# Mutating a minibinder against an EthD domain-containing protein

The target is an EthD domain-containing protein from Actinomycetota.

Target sequence: MADRLMLVFTNPIQGQDEAFNDWYDTRHVVDVLNVPGVVAVQRYDLAPMTLPDGDAAPAELPPPAHRYLAVYELADDPDSVMNEFLSRAADGRLPLSETLDLTSISMTTWSARGERTTVT

Starting binder sequence: DEDDEEEILELAELILEVAEESGEEVSFEEAIELARRIVRYFKKNGIDLEKFLEYLKKSSKSTKKYYLKFIFRFVFNSDYGFDFRKLLQ

Computed backbone of the complex, before any changes:
Amino acid sequence: MADRLMLVFTNPIQGQDEAFNDWYDTRHVVDVLNVPGVVAVQRYDLAPMTLPDGDAAPAELPPPAHRYLAVYELADDPDSVMNEFLSRAADGRLPLSETLDLTSISMTTWSARGERTTVT
Amino acid sequence: DEDDEEEILELAELILEVAEESGEEVSFEEAIELARRIVRYFKKNGIDLEKFLEYLKKSSKSTKKYYLKFIFRFVFNSDYGFDFRKLLQ
Repeated sequence: MADRLMLVFTNPIQGQDEAFNDWYDTRHVVDVLNVPGVVAVQRYDLAPMTLPDGDAAPAELPPPAHRYLAVYELADDPDSVMNEFLSRAADGRLPLSETLDLTSISMTTWSARGERTTVT
Repeated sequence: DEDDEEEILELAELILEVAEESGEEVSFEEAIELARRIVRYFKKNGIDLEKFLEYLKKSSKSTKKYYLKFIFRFVFNSDYGFDFRKLLQ
């Protein structure tokens, strides 16, 4: 995985998951990969965790806010990539779907902290 | 800046159009202030405002509305939609 990531957490408009995912998988991923400095993408569905019956710990954790995540691997300055993404969205080179809920979207960039740690 | 004035006016007119179609009241002065903040953001971040305006003008009412919400979300760091009084605070 690259040292720099852009994480995009999303929800579709209620009841529109199929159209949202169709647009995302067939159009949006390609358009974002065309942004200079974006070199890979992996989409993820929320994977719910289940605790055993009767456990009280971590019952007080806030529920997850998003059902979908896209992880973009970056080979360029994250600020430059984010600005170009925004520019392409704004001028129609990267058309957005109205099935994407704009009120809950979260877009952040991340840098690796130290070296990657793995099991031997 | 004088180059910005034409774009500010054009964007303010689009804001007024979308506000009217959304049933929201916004004054011309409020639309100008929103447009001015958007132009500052685009200039600061190197985003081509002329292309944005061309795209919106060719777009359907629904798409204009959606893209203005998108821009408001990022320029004002807000999910107020077209609540213009809150956006101007």

All structures and binding outcomes described here are computational predictions, not measurements.

Design 1. Once K51H is in the sequence, predicted affinity is lower. K51, in the binder's third helix, packs against the target's D91, and with histidine there the model cannot place the binder confidently. Histidine is shorter than lysine and mostly uncharged, so it may be a poorer neighbor for an acidic side chain. The starting design remains the running best.

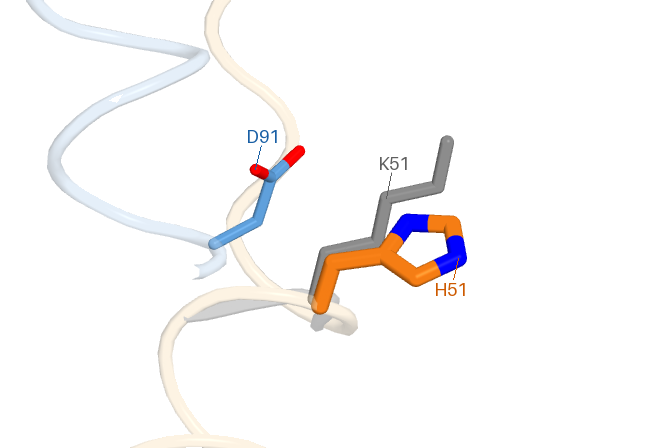
K51H beside the target's D91, with the old side chain in gray, the new one in orange and target residues in blue. Dashes in these pictures mark polar contacts in a single prediction; some don't hold up in repeat predictions, and the text doesn't count them.

Design 2. With R73N in place, predicted binding is about the same as for the running best. R73, in the binder's fourth helix, hydrogen bonds to the backbone of the target's L102 and I105, whereas the shorter asparagine only grazes L102. Losing these bonds at no apparent cost suggests that they contribute little in this setting. The mutation is set aside.

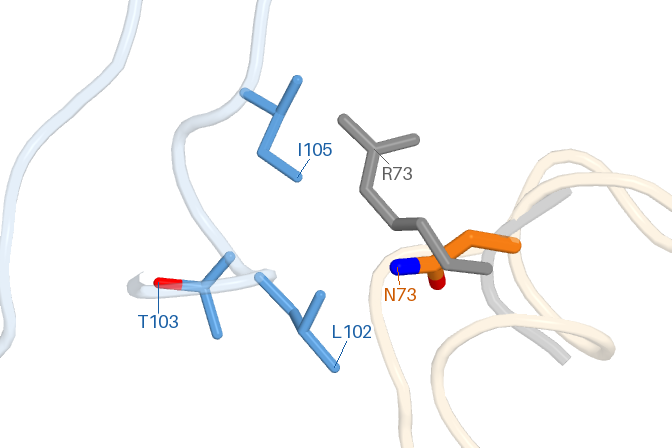
R73N with the target's L102, T103 and I105.

Design 3. For binding to the target, D48I is predicted to be harmful. The binder's D48 lies in the loop before the third helix and just brushes the target's S87; isoleucine makes no lasting contact. Elsewhere, the binder's T63 gains a backbone hydrogen bond to the target's E98, and the binder's Y67 loses its packing on the target's A89. These shifts do not clearly explain the result. Aspartate may help shape the loop, and it is retained.

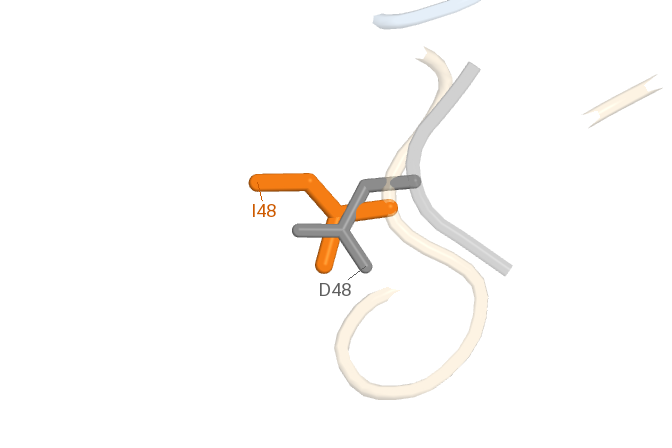
D48I, with no target residue close enough to be drawn.

Design 4. The K51V variant is predicted to be a severely impaired binder. Lysine's packing against the target's D91 gives way to a complex with no reliable arrangement. Valine is short, uncharged and branched close to the backbone, so it probably offers neither the reach nor the charge that suits D91, and it is also less favorable in a helix. K51 stays.

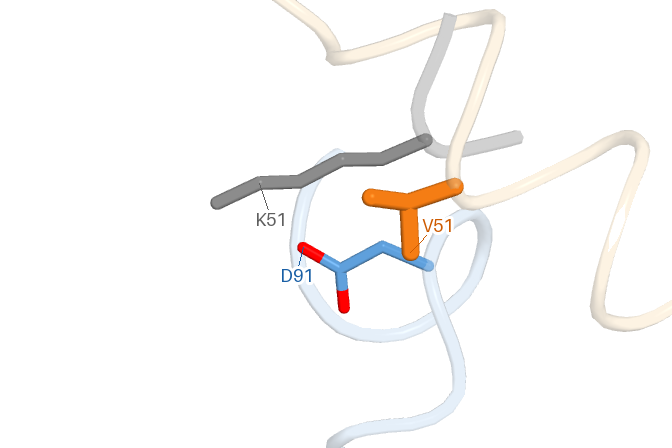
K51V with the target's D91.

Design 5. According to the model, Y66V likely diminishes binding greatly. Y66, in the binder's fourth helix, packs on the target's L96, S97, E98 and L102 and hydrogen bonds to the backbone of S97 and L100. With valine, the binder's position on the target becomes uncertain. Tyrosine supplies both a broad ring and a hydroxyl group to this target loop, and valine can presumably replace neither. The mutation is rejected.

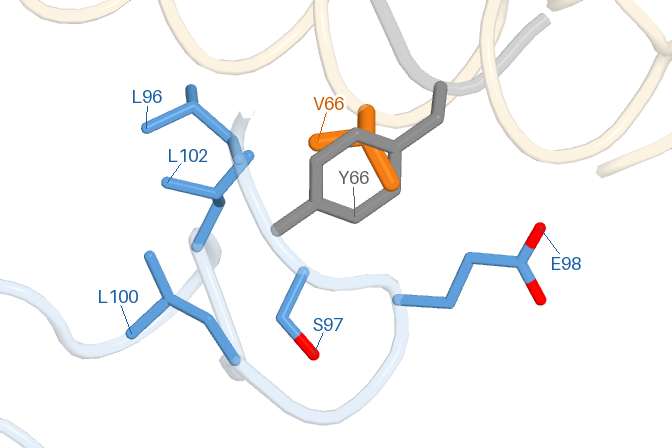
Y66V with the target's L96, S97, E98, L100 and L102.

Design 6. Once K51L is introduced, affinity is expected to be lower. Again the model finds no dependable placement for a binder that lacks lysine beside the target's D91. Leucine is well suited to helices, so poor helix formation is unlikely to be the whole problem at this position. The missing charge or length is a more plausible cause, and lysine is kept.

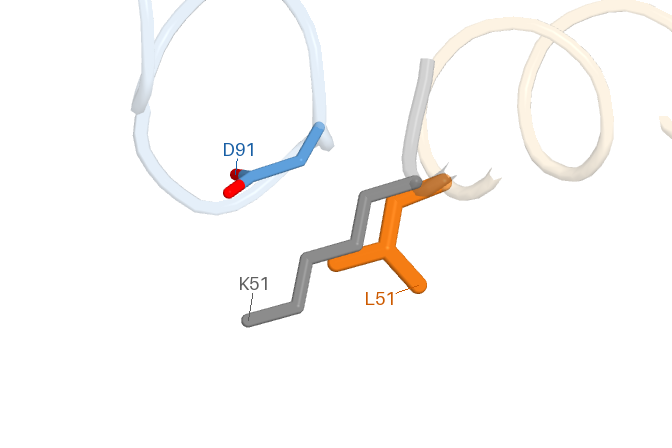
K51L with the target's D91.

Design 7. With F52L in place, modeled binding is much weaker than for the running best. F52, in the binder's third helix, rests on the target's A90, and the leucine variant has no well-defined bound arrangement. Alanine's small side chain leaves room for a large, flat ring to lie against the target helix. Leucine is also hydrophobic but may be too small or the wrong shape, so F52 stays.

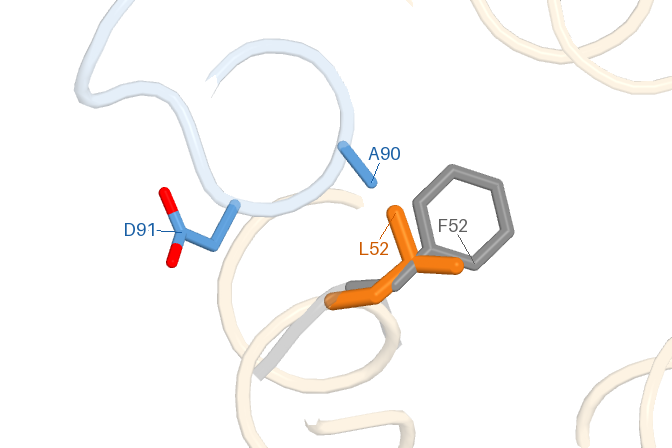
F52L with the target's A90 and D91.

Design 8. For binding to the target, Y41I is predicted to be very harmful. Y41 extends from the binder's second helix to pack on the target's L86, and with isoleucine the model is unsure how the two proteins meet. The shorter, branched side chain may fail to span the distance that the ring covers. Tyrosine is retained.

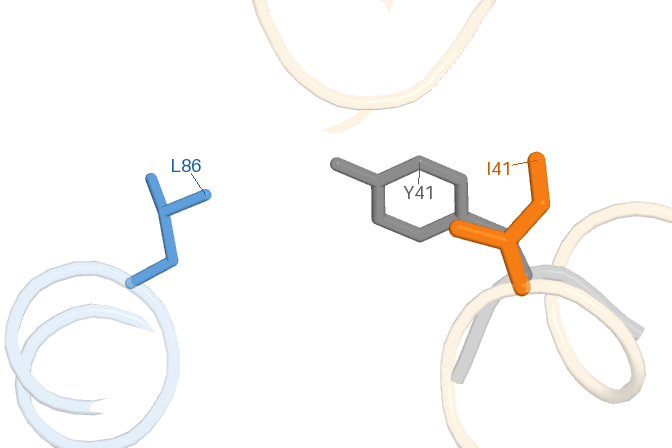
Y41I with the target's L86.

Design 9. For the F52N variant, the computed verdict is a badly impaired binder. Phenylalanine's contact with the target's A90 is replaced by no trustworthy interface. Asparagine is small and polar, a poor partner for a methyl group. Because hydrophobic leucine also fares very poorly here, the position seems to need the size or shape of the ring as well as its nonpolar character. F52 is kept.

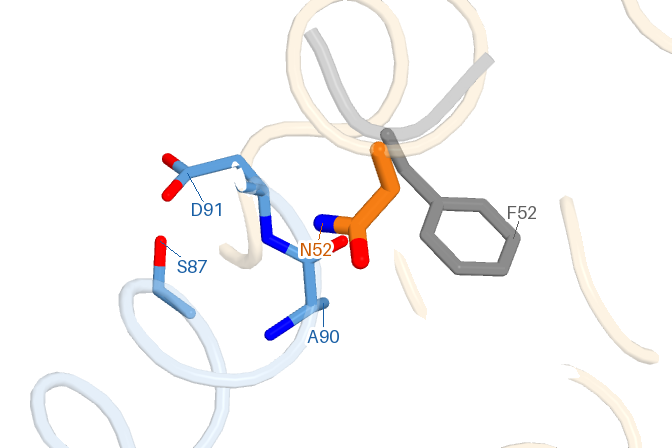
F52N, with the variant laid onto the earlier design's pose and the target's S87, A90 and D91 drawn.

Design 10. The model indicates that S62I likely diminishes binding. S62, in the binder's fourth helix, hydrogen bonds to the target's E98. Isoleucine still packs against E98 but has no hydroxyl to bond with it. Trading a polar partner for a hydrocarbon next to a charged residue probably accounts for the loss, and the starting design is still the running best.

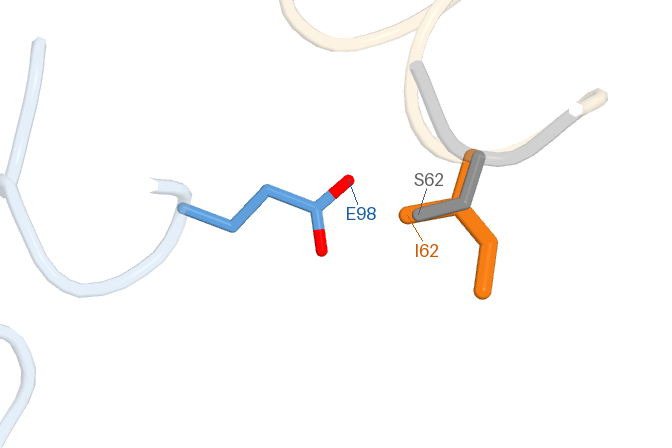
S62I with the target's E98.

Design 11. Once L68I is in the sequence, computed affinity is higher. Neither leucine nor isoleucine at this position in the binder's fourth helix makes sustained contact with the target. The binder's T63 gains a backbone hydrogen bond to the target's E98, while Y67 stops packing on the target's A89. The same shifts accompany the predicted loss with D48I, so they cannot by themselves explain the gain. A change in the binder's internal packing is one possibility. The L68I design becomes the running best.

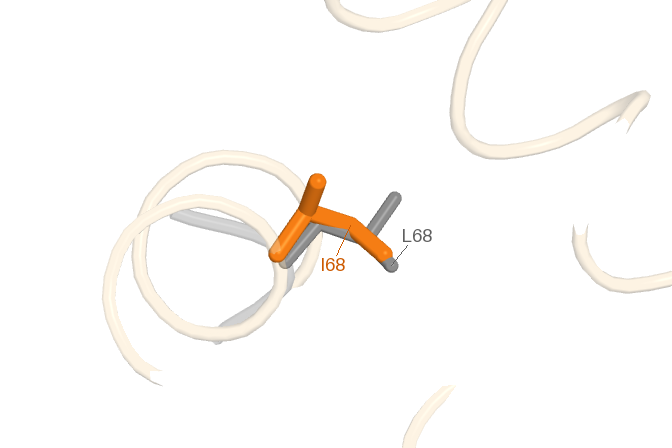
L68I, with no target residue near enough to be drawn.

Design 12. With I71F added, predicted binding is stronger than for the running best. I71, also in the binder's fourth helix, has no consistent contact with the target, but phenylalanine reaches the target's L86 and A90. The binder's I47 also gains packing on L86, while its F70 loses contact with the target's A89. The larger ring probably fills vacant space against the nonpolar face of the target helix. The running best now carries L68I/I71F.

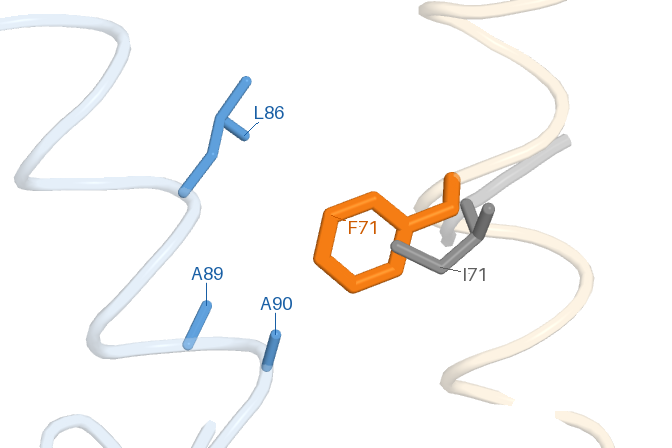
I71F with the target's L86, A89 and A90.

Design 13. For binding to the target, Y66T is expected to be harmful. Threonine only skims the target's L96, S97, E98 and L102, and tyrosine's hydrogen bonds to the backbone of S97 and L100 disappear. Nearby binder residues adjust: S62 packs on E98, Y67 packs on A89 and bonds to the backbone of L94, and T63 loses its bond to E98. These new contacts evidently do not compensate, and a hydroxyl on so short a side chain seems unable to do tyrosine's job. Y66 is retained.

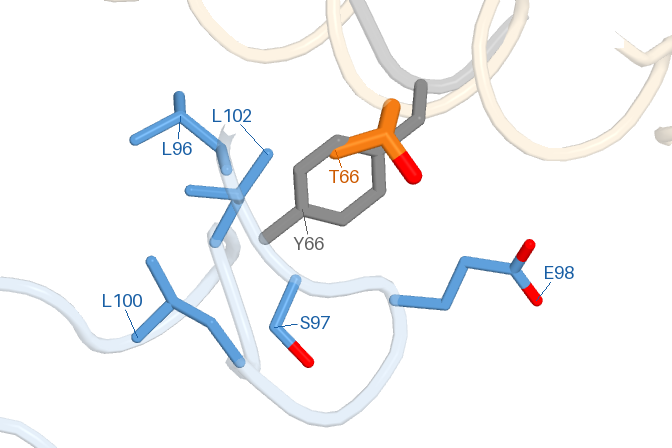
Y66T with the target's L96, S97, E98, L100 and L102.

Design 14. The F70A variant is predicted to be a greatly impaired binder. F70, in the binder's fourth helix, packs on the target's F85, L86, L96 and L102, linking the target helix to the loop that follows it. Alanine keeps only the contact with L102, and the neighboring F71 loses its packing on L86. Removing the ring probably leaves a cavity in the hydrophobic center of the interface. The running best is unchanged.

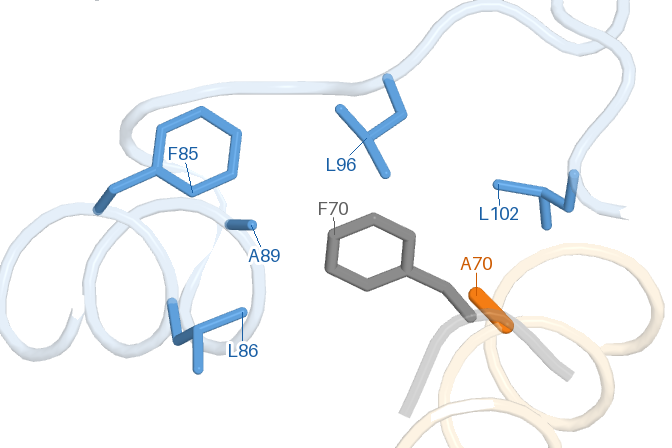
F70A with the target's F85, L86, A89, L96 and L102.

Design 15. By the model's account, K51Y likely diminishes binding sharply. Where lysine packs on the target's D91, tyrosine makes only glancing contact with A90 and D91, and the binder's T63 loses its hydrogen bond to the target's E98. Added bulk is thus no substitute. Like the results for histidine, valine and leucine, this suggests that a flexible, positively charged side chain suits the position, and K51 stays.

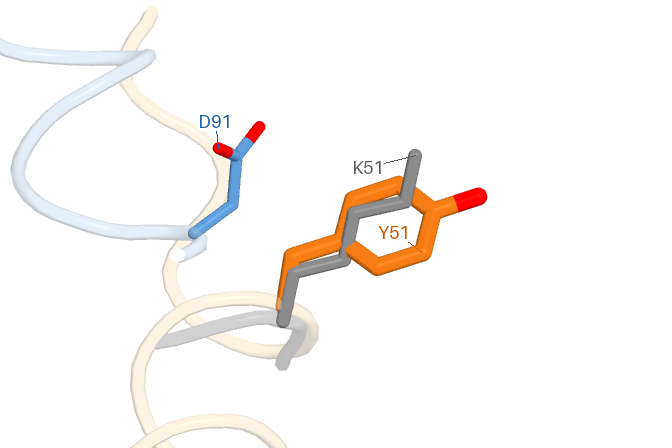
K51Y with the target's D91.

Design 16. Once Y66K is in the sequence, predicted affinity is far lower. Lysine forms a salt bridge with the target's E98, hydrogen bonds to its backbone and packs on L102, but it gives up tyrosine's packing on L96 and S97 and the bonds to S97 and L100. The wider interface shifts too. The binder's N45 gains a hydrogen bond to the target's N83, and F70 gains packing on I105 and M107, while Y41 and I47 leave L86 and T63 loses its backbone bond to E98. A salt bridge apparently cannot replace the fit of the ring in this loop, so the mutation is rejected.

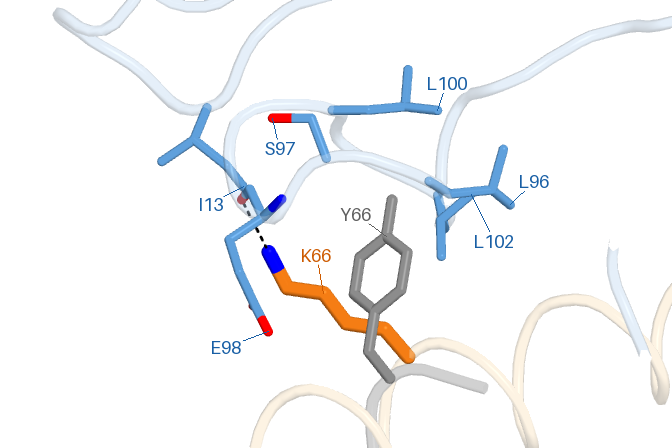
Y66K with the target's I13, L96, S97, E98, L100 and L102.

Design 17. With R73N added to L68I/I71F, modeled binding is stronger than for the running best. Here the binder's R73 packs on the target's L102 and I105 and hydrogen bonds to the backbone of both, while asparagine keeps only the bond to L102. L88, in the binder's fifth helix, gains packing on the target's T103, and T63 loses a backbone bond to E98. The smaller side chain may let the fifth helix approach the target, although the contacts do not establish this. The same mutation makes no appreciable difference in design 2, so its predicted value seems to depend on the surrounding sequence. It is carried forward.

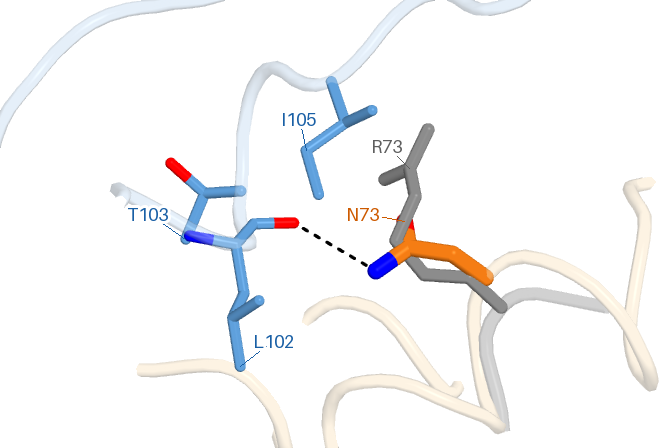
R73N in the L68I/I71F background, with the target's L102, T103 and I105.

The best design overall is L68I/I71F/R73N. It is predicted to bind far better than the starting design, and its interface is modeled with confidence.

Final binder sequence: DEDDEEEILELAELILEVAEESGEEVSFEEAIELARRIVRYFKKNGIDLEKFLEYLKKSSKSTKKYYIKFFFNFVFNSDYGFDFRKLLQ

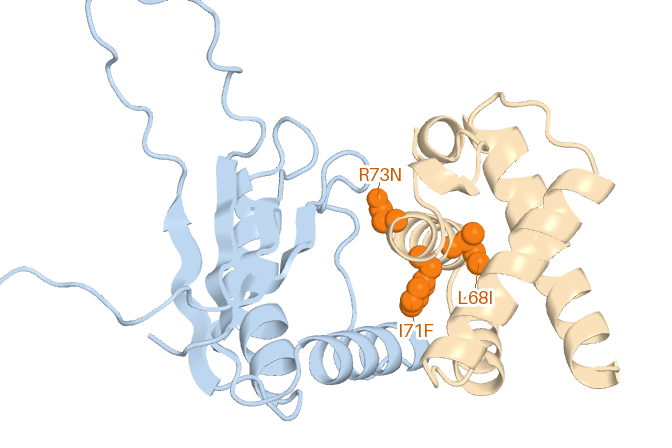
The whole final complex, with the target in pale blue, the binder in pale orange and the side chains that differ from the start as orange spheres.

For this target, the predictions favor aromatic side chains over the nonpolar surface formed by its F85, L86, A90, L96 and L102. The binder's F70 sits at the center, F71 covers L86 and A90, and Y41 and F52 meet the same target helix from neighboring binder helices. Along the target loop, tyrosine is preferred at binder position 66, where it combines ring packing with hydrogen bonds to the backbone. Y67 and F74 also pack on the target, on L96 and on L86 and M107 respectively, though neither is tested by mutation.

Around this center, the predictions favor lysine at binder position 51 beside the target's D91, a small hydrogen-bonding residue at 62 beside E98, and aspartate over isoleucine at 48. Isoleucine is preferred at 68 despite making no steady target contact, and with I68 and F71 present, asparagine is preferred at 73 against the backbone of L102. The changes to avoid, on these predictions, are replacing the rings at 41, 52, 66 or 70 with smaller or nonaromatic side chains, and putting hydrophobic residues in place of the polar ones that face D91 and E98.